Biochemist: The target is a DUF503 domain-containing protein from Armatimonadota: MLIGALTVSYRLEGVETLKAKRQVVRGLLDSARNKFRIAAAEVEDLNLIGNVTLGFAAVSNDRRHLASLLQHLKEHLDSRMSYRITELREEVFEV

The starting binder is a nanobody, numbered sequentially along its chain: DVQLVESGGGLVQPGGSLRLSCAASESPAKIYVRAWYRQGPGEQRELVAVIRVLDKLEYADSVKGRFTISRDNAKNMVYLLMSNLRPEDTAVYYCNRLGREPWGQGTQVTVSS

The predicted pose of the binder on its target:
Amino acid sequence: MLIGALTVSYRLEGVETLKAKRQVVRGLLDSARNKFRIAAAEVEDLNLIGNVTLGFAAVSNDRRHLASLLQHLKEHLDSRMSYRITELREEVFEV
Amino acid sequence: DVQLVESGGGLVQPGGSLRLSCAASESPAKIYVRAWYRQGPGEQRELVAVIRVLDKLEYADSVKGRFTISRDNAKNMVYLLMSNLRPEDTAVYYCNRLGREPWGQGTQVTVSS
Repeated sequence: MLIGALTVSYRLEGVETLKAKRQVVRGLLDSARNKFRIAAAEVEDLNLIGNVTLGFAAVSNDRRHLASLLQHLKEHLDSRMSYRITELREEVFEV
Repeated sequence: DVQLVESGGGLVQPGGSLRLSCAASESPAKIYVRAWYRQGPGEQRELVAVIRVLDKLEYADSVKGRFTISRDNAKNMVYLLMSNLRPEDTAVYYCNRLGREPWGQGTQVTVSS
């Protein structure tokens, strides 16, 4: 069984409250969940207003299918014009 | 925190070329947006070029067509190839994650006639 993991960080310019940050995070997570069959959550920087770090995970028995899913997910996440990805980490591992 | 180290600066004549390097201290599995900034004498630091995590490139108007930013993910390196250098390109050049602290020491580029 293969697990694909993706960690993505955003720098939030012009966001000044934790309430505004939580709305941004919810939008990013919901957009990804609605388009892909993945687990998703905010995983770091929860109390920092200017930064967001999201984690994503998918399972597959097909390495090519998993790589394609992760690539499309990255493209989807990077297509959000309001916020740009500043950091990315991708791992695929067998369990 | 990632530590970024700039190198490759020097003295060149107008019209010359240099390649700057930006080394990262962390695993190649992590991909960062990296940007080159420059600060001339008595000036504020200005953005020069950006390479995004999916290799989209952005340049300041003053360097378009002369500078090229690139990445080698296997080495976790980002480069700035500077061509057709002008005296106004004289500055300390910094590699950074879009203004995020800390800043490195930078690398001096001097273009003298």

Structural biologist: All structures and binding effects here are computed, not measured.

Biochemist: Summarise the binding consequence of L54A in CDR2 with R97Y in CDR3.

Structural biologist: Reduced predicted binding. Neither this candidate nor the starting design docks convincingly, so contacts cannot explain it.

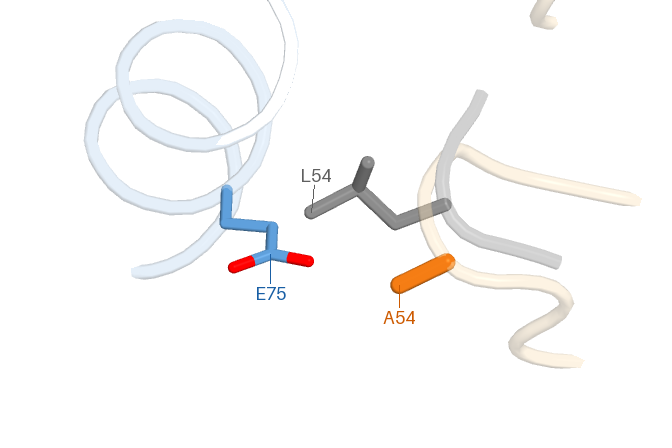
L54A near target E75, with the old binder overlaid on the new pose; old side chains are gray, new ones orange and target residues blue. Here and below, any dashes link polar atoms that lie close in one sampled model; only those that persist from model to model count as bonds in the text.

Biochemist: True or false: R100Y in CDR3 strengthens binding.

Structural biologist: False; predicted binding gets weaker. There is still no reliable pose to interpret.

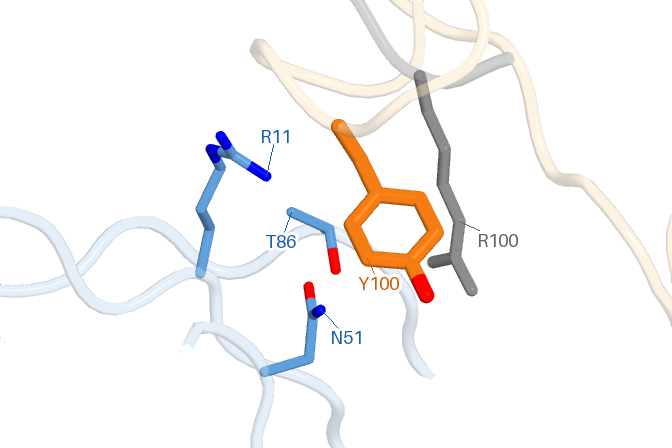
R100Y with target R11, N51 and T86.

Biochemist: Would Y32N in CDR1 make a stronger or weaker candidate?

Structural biologist: Weaker, the predictions suggest. An aromatic ring is lost, but the binder's placement remains too uncertain to blame any contact.

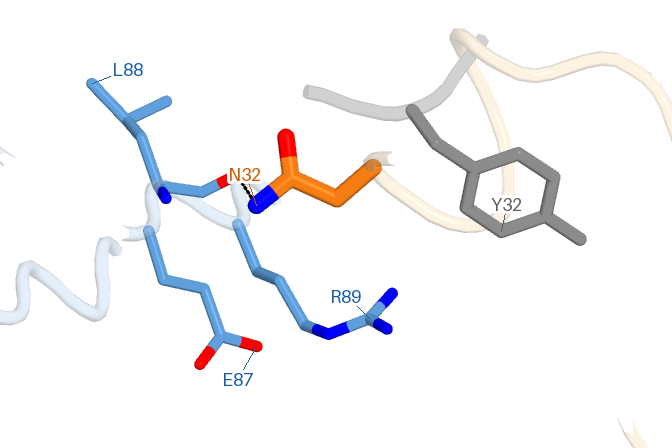
Y32N near target E87, L88 and R89, old binder overlaid.

Biochemist: Suppose I31Y were introduced into CDR1. What would happen?

Structural biologist: Predicted binding would weaken, again without a trustworthy pose. The starting design stays the best so far.

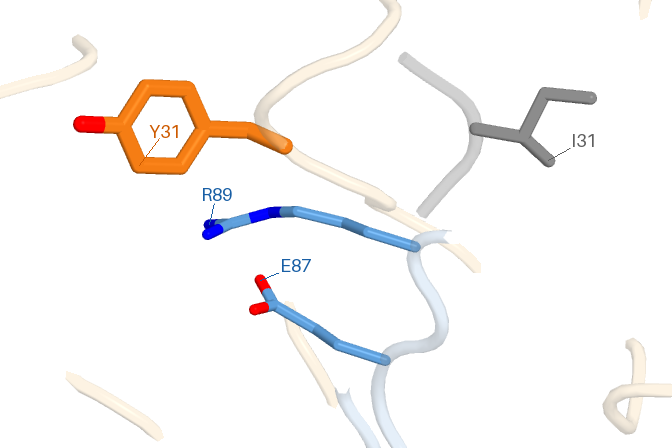
I31Y near target E87 and R89, old binder overlaid.

Biochemist: Does binding get worse or better with K30R in CDR1?

Structural biologist: Better, as modelled, and a definite pose emerges. R30 forms a salt bridge with target E87 and lies against target R89 despite their like charges. Arginine's flat guanidinium group can both pair with a carboxylate and stack on another arginine, which may explain its advantage over lysine. K30R is kept.

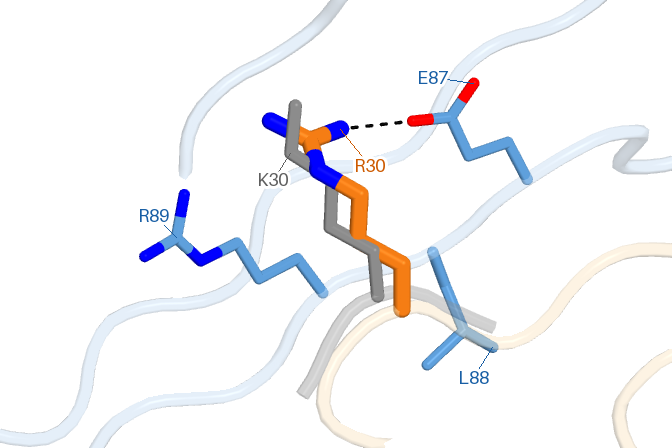
K30R with target E87, L88 and R89.

Biochemist: Summarise the effect of adding R34M in CDR1 and L98Y in CDR3.

Structural biologist: Enhanced predicted binding, and both are kept. Position 34 makes no lasting target contact either way; L98 grazes target R11 and R84, while Y98 holds no stable contact. The contacts don't explain this gain.

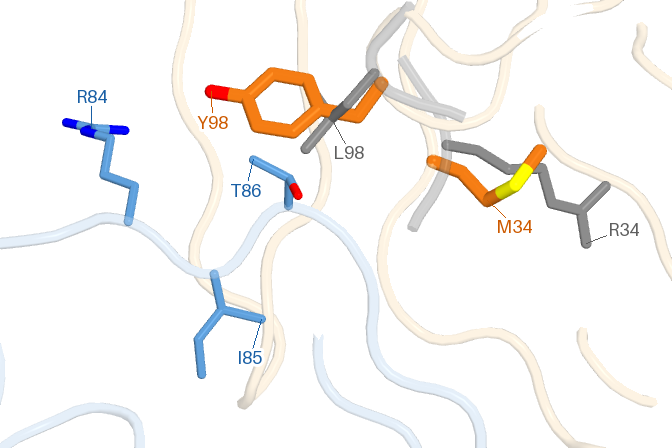
L98Y and R34M near target R84, I85 and T86, old binder overlaid.

Biochemist: True or false: A29S in CDR1 with G99D in CDR3 strengthens binding.

Structural biologist: True, predicted binding improves, and both carry forward. Like the alanine, S29 only brushes the target around R89. D99 comes just within reach of target R11, and the binder's Y98 gains a backbone hydrogen bond to that arginine. An acid may suit this positive spot, but neither mutation is isolated.

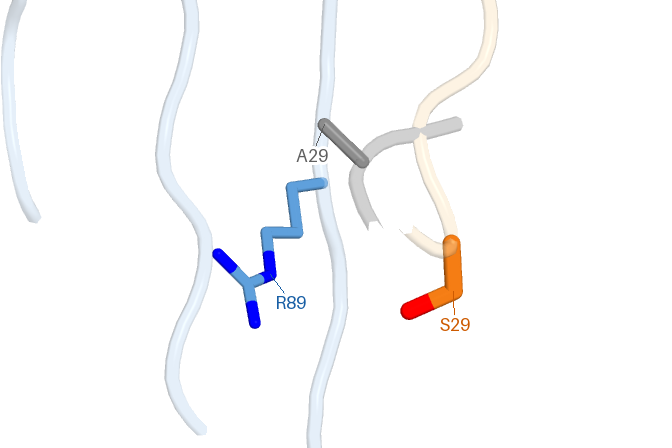
A29S near target R89, old binder overlaid.

Biochemist: Would R52S in CDR2 make a stronger or weaker candidate?

Structural biologist: Stronger, by prediction, so it stays. R52 presses against target R84, positive against positive, whereas S52 merely skims target D78. The binder's K56 leaves R84 for a salt bridge with D78, and its Y98 settles against R84. Relieving charge crowding plausibly outweighs losing binder R97's bridge to target E87 and binder I31's packing against target L88.

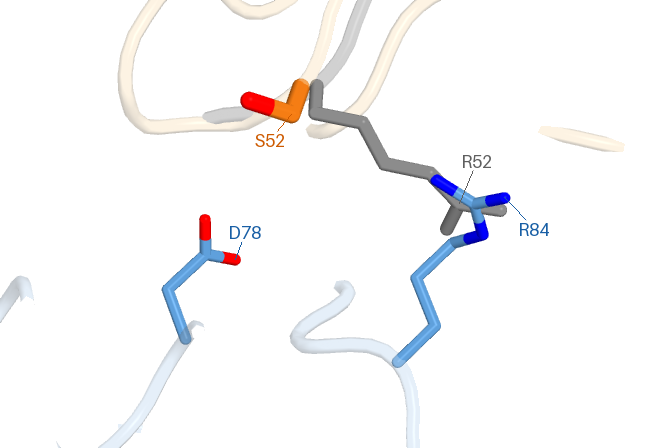
R52S with target D78 and R84.

Biochemist: Suppose R30Q and V33S were introduced into CDR1. What then?

Structural biologist: Predicted binding would weaken sharply. Q30 still lies against target R89, but offers target E87 only a hydrogen bond in place of a salt bridge. S33 keeps valine's backbone pairing with target T86 and adds a hydrogen bond to the target's I85 backbone. The lost charge or the lost nonpolar bulk could be responsible.

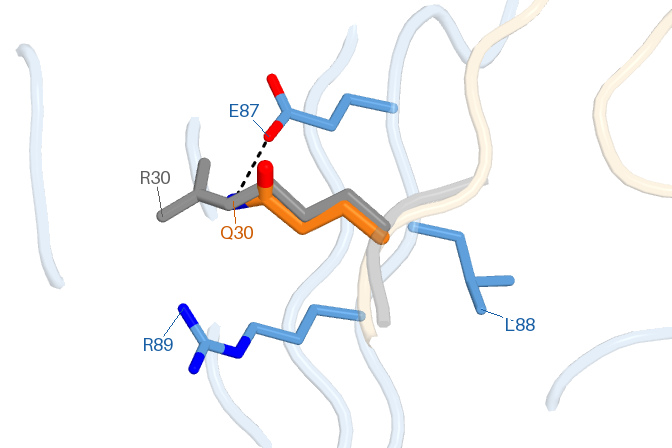
R30Q with target E87, L88 and R89.

Biochemist: Does binding get worse or better with P28G in CDR1?

Structural biologist: Better, the model suggests, and it is kept. Neither residue holds on to the target, but binder S29 gains a hydrogen bond to target R89, and binder R100 a salt bridge to target E87. Replacing rigid proline with glycine may let the loop settle more comfortably.

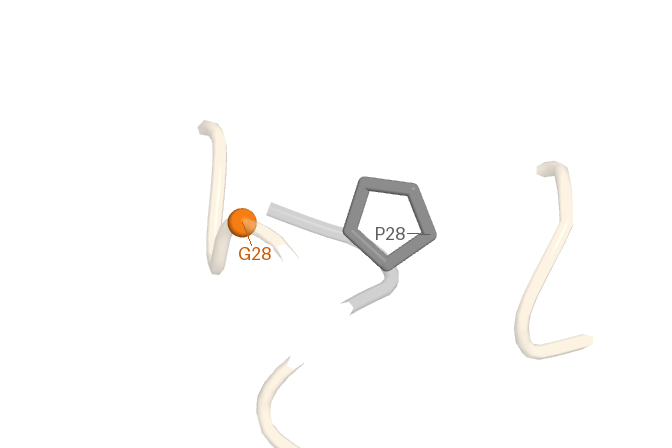
P28G, old binder overlaid, with no target residue close enough to draw.

Biochemist: Summarise the effect of V53F in CDR2 with R100E in CDR3.

Structural biologist: Greatly reduced predicted binding, with no dependable pose left. V53 nestles against target I85, E87 and L88, where phenylalanine may not fit. R100E puts an acid where arginine pairs with target E87. Either could be to blame.

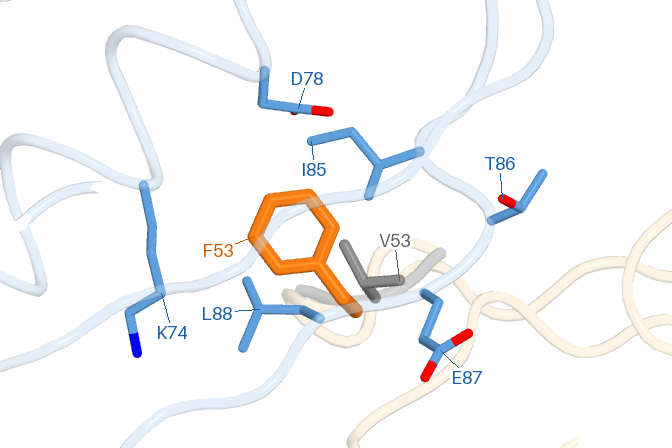
V53F with target K74, D78 and I85 through L88.

Biochemist: True or false: S29L with V33L, both in CDR1, strengthens binding.

Structural biologist: False; predicted binding is essentially unchanged, and neither is kept. L29 trades the hydrogen bond to target R89 for packing against target E91. L33, like valine, rests on target R84 and T86 and preserves the backbone pairing. Binder R97 replaces R100 as a partner for target E87, and binder Y98 loses a hydrogen bond to R84.

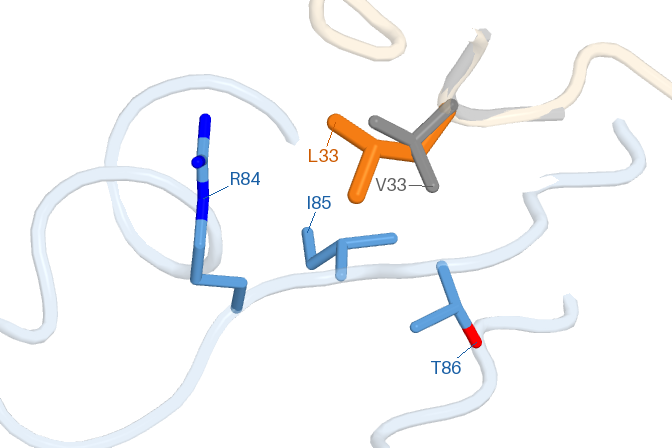
V33L with target R84, I85 and T86.

Biochemist: Would reverting CDR3 with Y98L and D99G make a stronger or weaker candidate?

Structural biologist: Weaker, it seems from the predictions. L98 keeps the backbone bond to target R11 and still leans on target R84, but lacks tyrosine's hydrogen bond to R84. G99 loses the faint contact with R11, and binder R100 leaves target E87 to sit near that like-charged arginine. The hydroxyl, the acid or both may matter.

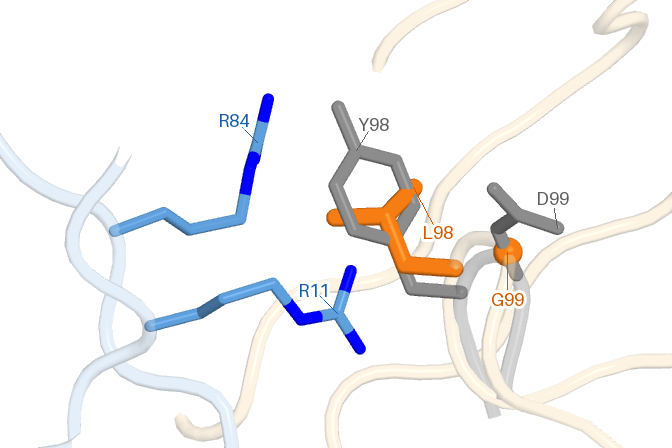
Y98L and D99G with target R11 and R84.

Biochemist: Suppose V53H alone were introduced into CDR2. What would happen?

Structural biologist: Predicted binding would fall steeply, and the pose becomes unreliable. Both candidates with a ring here fare badly, suggesting that the patch formed by target I85, E87 and L88 needs a compact, nonpolar side chain.

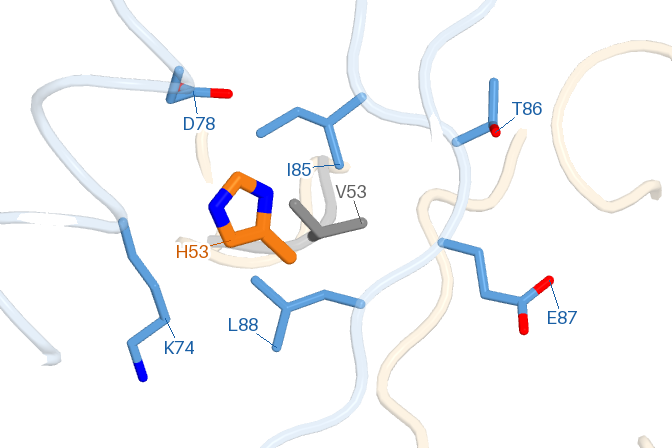
V53H with target K74, D78 and I85 through L88.

Biochemist: Does binding get worse or better with E58W in CDR2?

Structural biologist: Worse, as computed. Tryptophan gains packing and a backbone hydrogen bond with target Y83, but gives up glutamate's salt bridge to target R84. Binder Y98 also loses its hydrogen bond to R84. Satisfying that arginine appears to matter more than added aromatic surface.

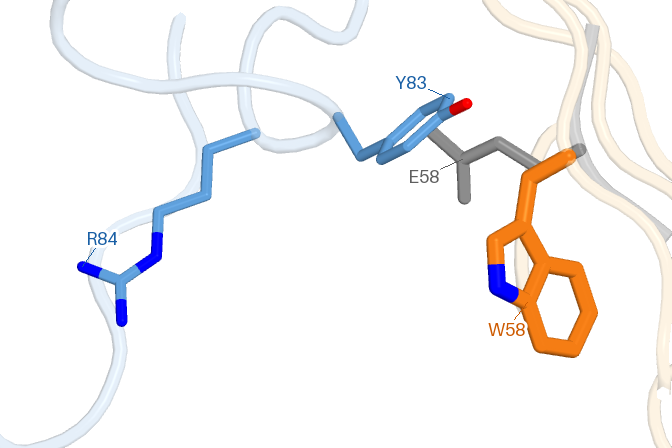
E58W with target Y83 and R84.

Biochemist: Summarise the effect of V50W in CDR2.

Structural biologist: Reduced predicted binding. Valine scarcely reaches target R84, while tryptophan lies against it. However, binder V33 loses its packing there and binder E58 its salt bridge, so the large ring probably displaces better partners.

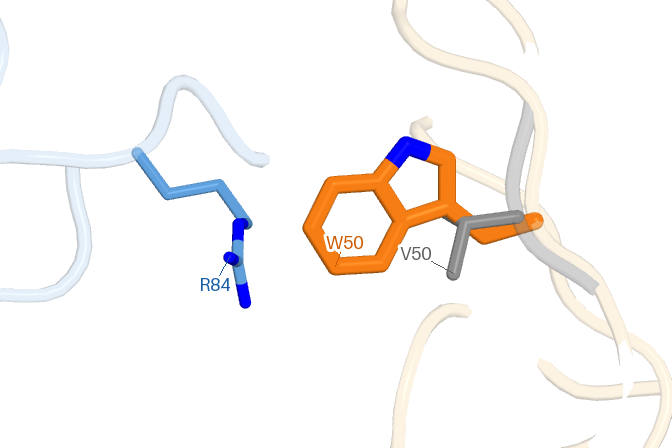
V50W with target R84.

Biochemist: True or false: R97E in CDR3 strengthens binding.

Structural biologist: False; predicted binding weakens. R97 only grazes target R11, and E97 makes a backbone hydrogen bond to it but no salt bridge. Meanwhile, binder Y98 loses its hydrogen bond to target R84, and binder R100 its bridge to target E87. The charge reversal may unsettle the loop.

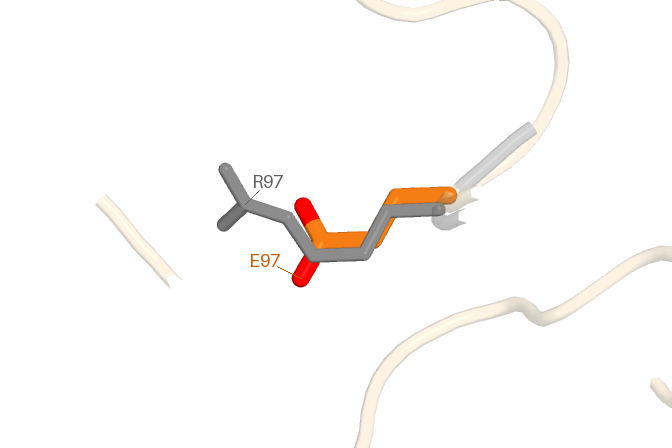
R97E, with no target residue close enough to draw.

Biochemist: Would L54T in CDR2 make a stronger or weaker candidate?

Structural biologist: Neither; it is predicted to be about equivalent, and leucine stays. Both residues sit against K74, E75 and D78 on the target's helix. Threonine adds hydrogen bonds to D78, as does binder S52, but binder K56 loses its salt bridge there. The changes seem to cancel.

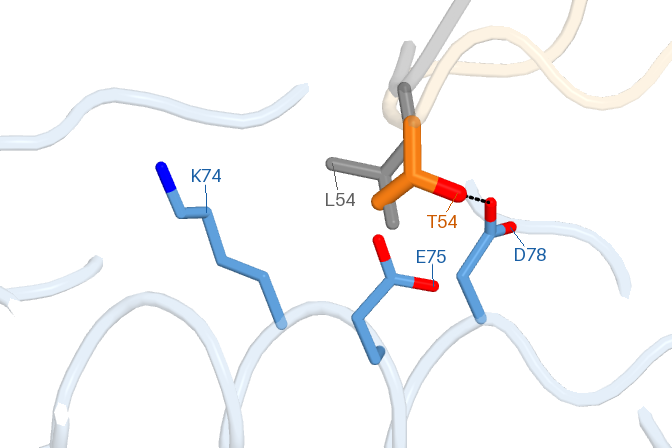
L54T with target K74, E75 and D78.

Biochemist: Suppose S29D were introduced into CDR1. What would happen?

Structural biologist: Little change is predicted, so serine stays. Its hydrogen bond to target R89 gives way to a salt bridge and packing, perhaps gaining little because burying a charge costs hydration.

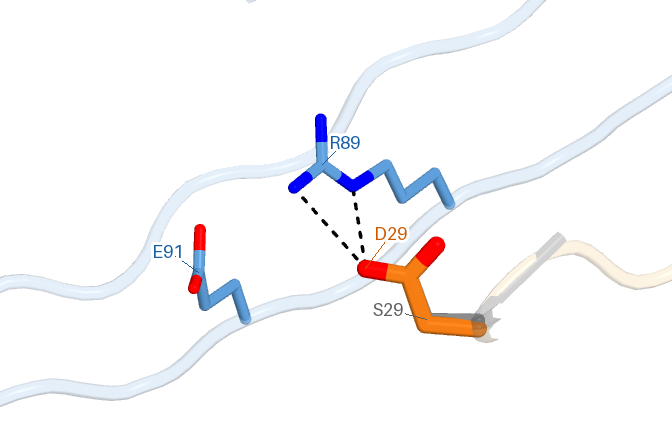
S29D with target R89 and E91.

Biochemist: Which design is best overall?

Structural biologist: The one carrying P28G, A29S, K30R, R34M, R52S, L98Y and G99D. It has a confident modelled interface and is predicted to bind far better than the start: DVQLVESGGGLVQPGGSLRLSCAASESGSRIYVMAWYRQGPGEQRELVAVISVLDKLEYADSVKGRFTISRDNAKNMVYLLMSNLRPEDTAVYYCNRYDREPWGQGTQVTVSS

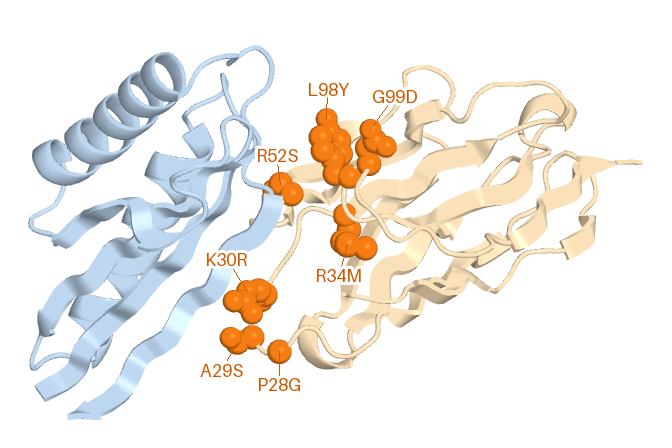
The final complex, target pale blue and binder pale orange, with side chains that differ from the start as orange spheres.

Biochemist: What does this target want from a binder?

Structural biologist: The predictions favor backbone pairing along its strand, with binder I31 bonded to target L88 and binder V33 to target T86. Compact, nonpolar V53 sits alongside, and binder Y32 rests on target E87.

Around that core, they favor complementary charges: binder R30 and R100 for target E87, binder K56 for target D78, and binder E58 for target R84. The binder's Y98 adds packing and a hydrogen bond at R84, with its backbone holding target R11. A small residue at binder position 52 and flexible glycine at 28 appear to help, while 29 and 54 are more tolerant.

They disfavor rings at binder position 53, tryptophan at 50 or 58, arginine at 52 and glutamate at 97. Above all, they caution against adding contacts that cost target R84 or E87 their existing partners.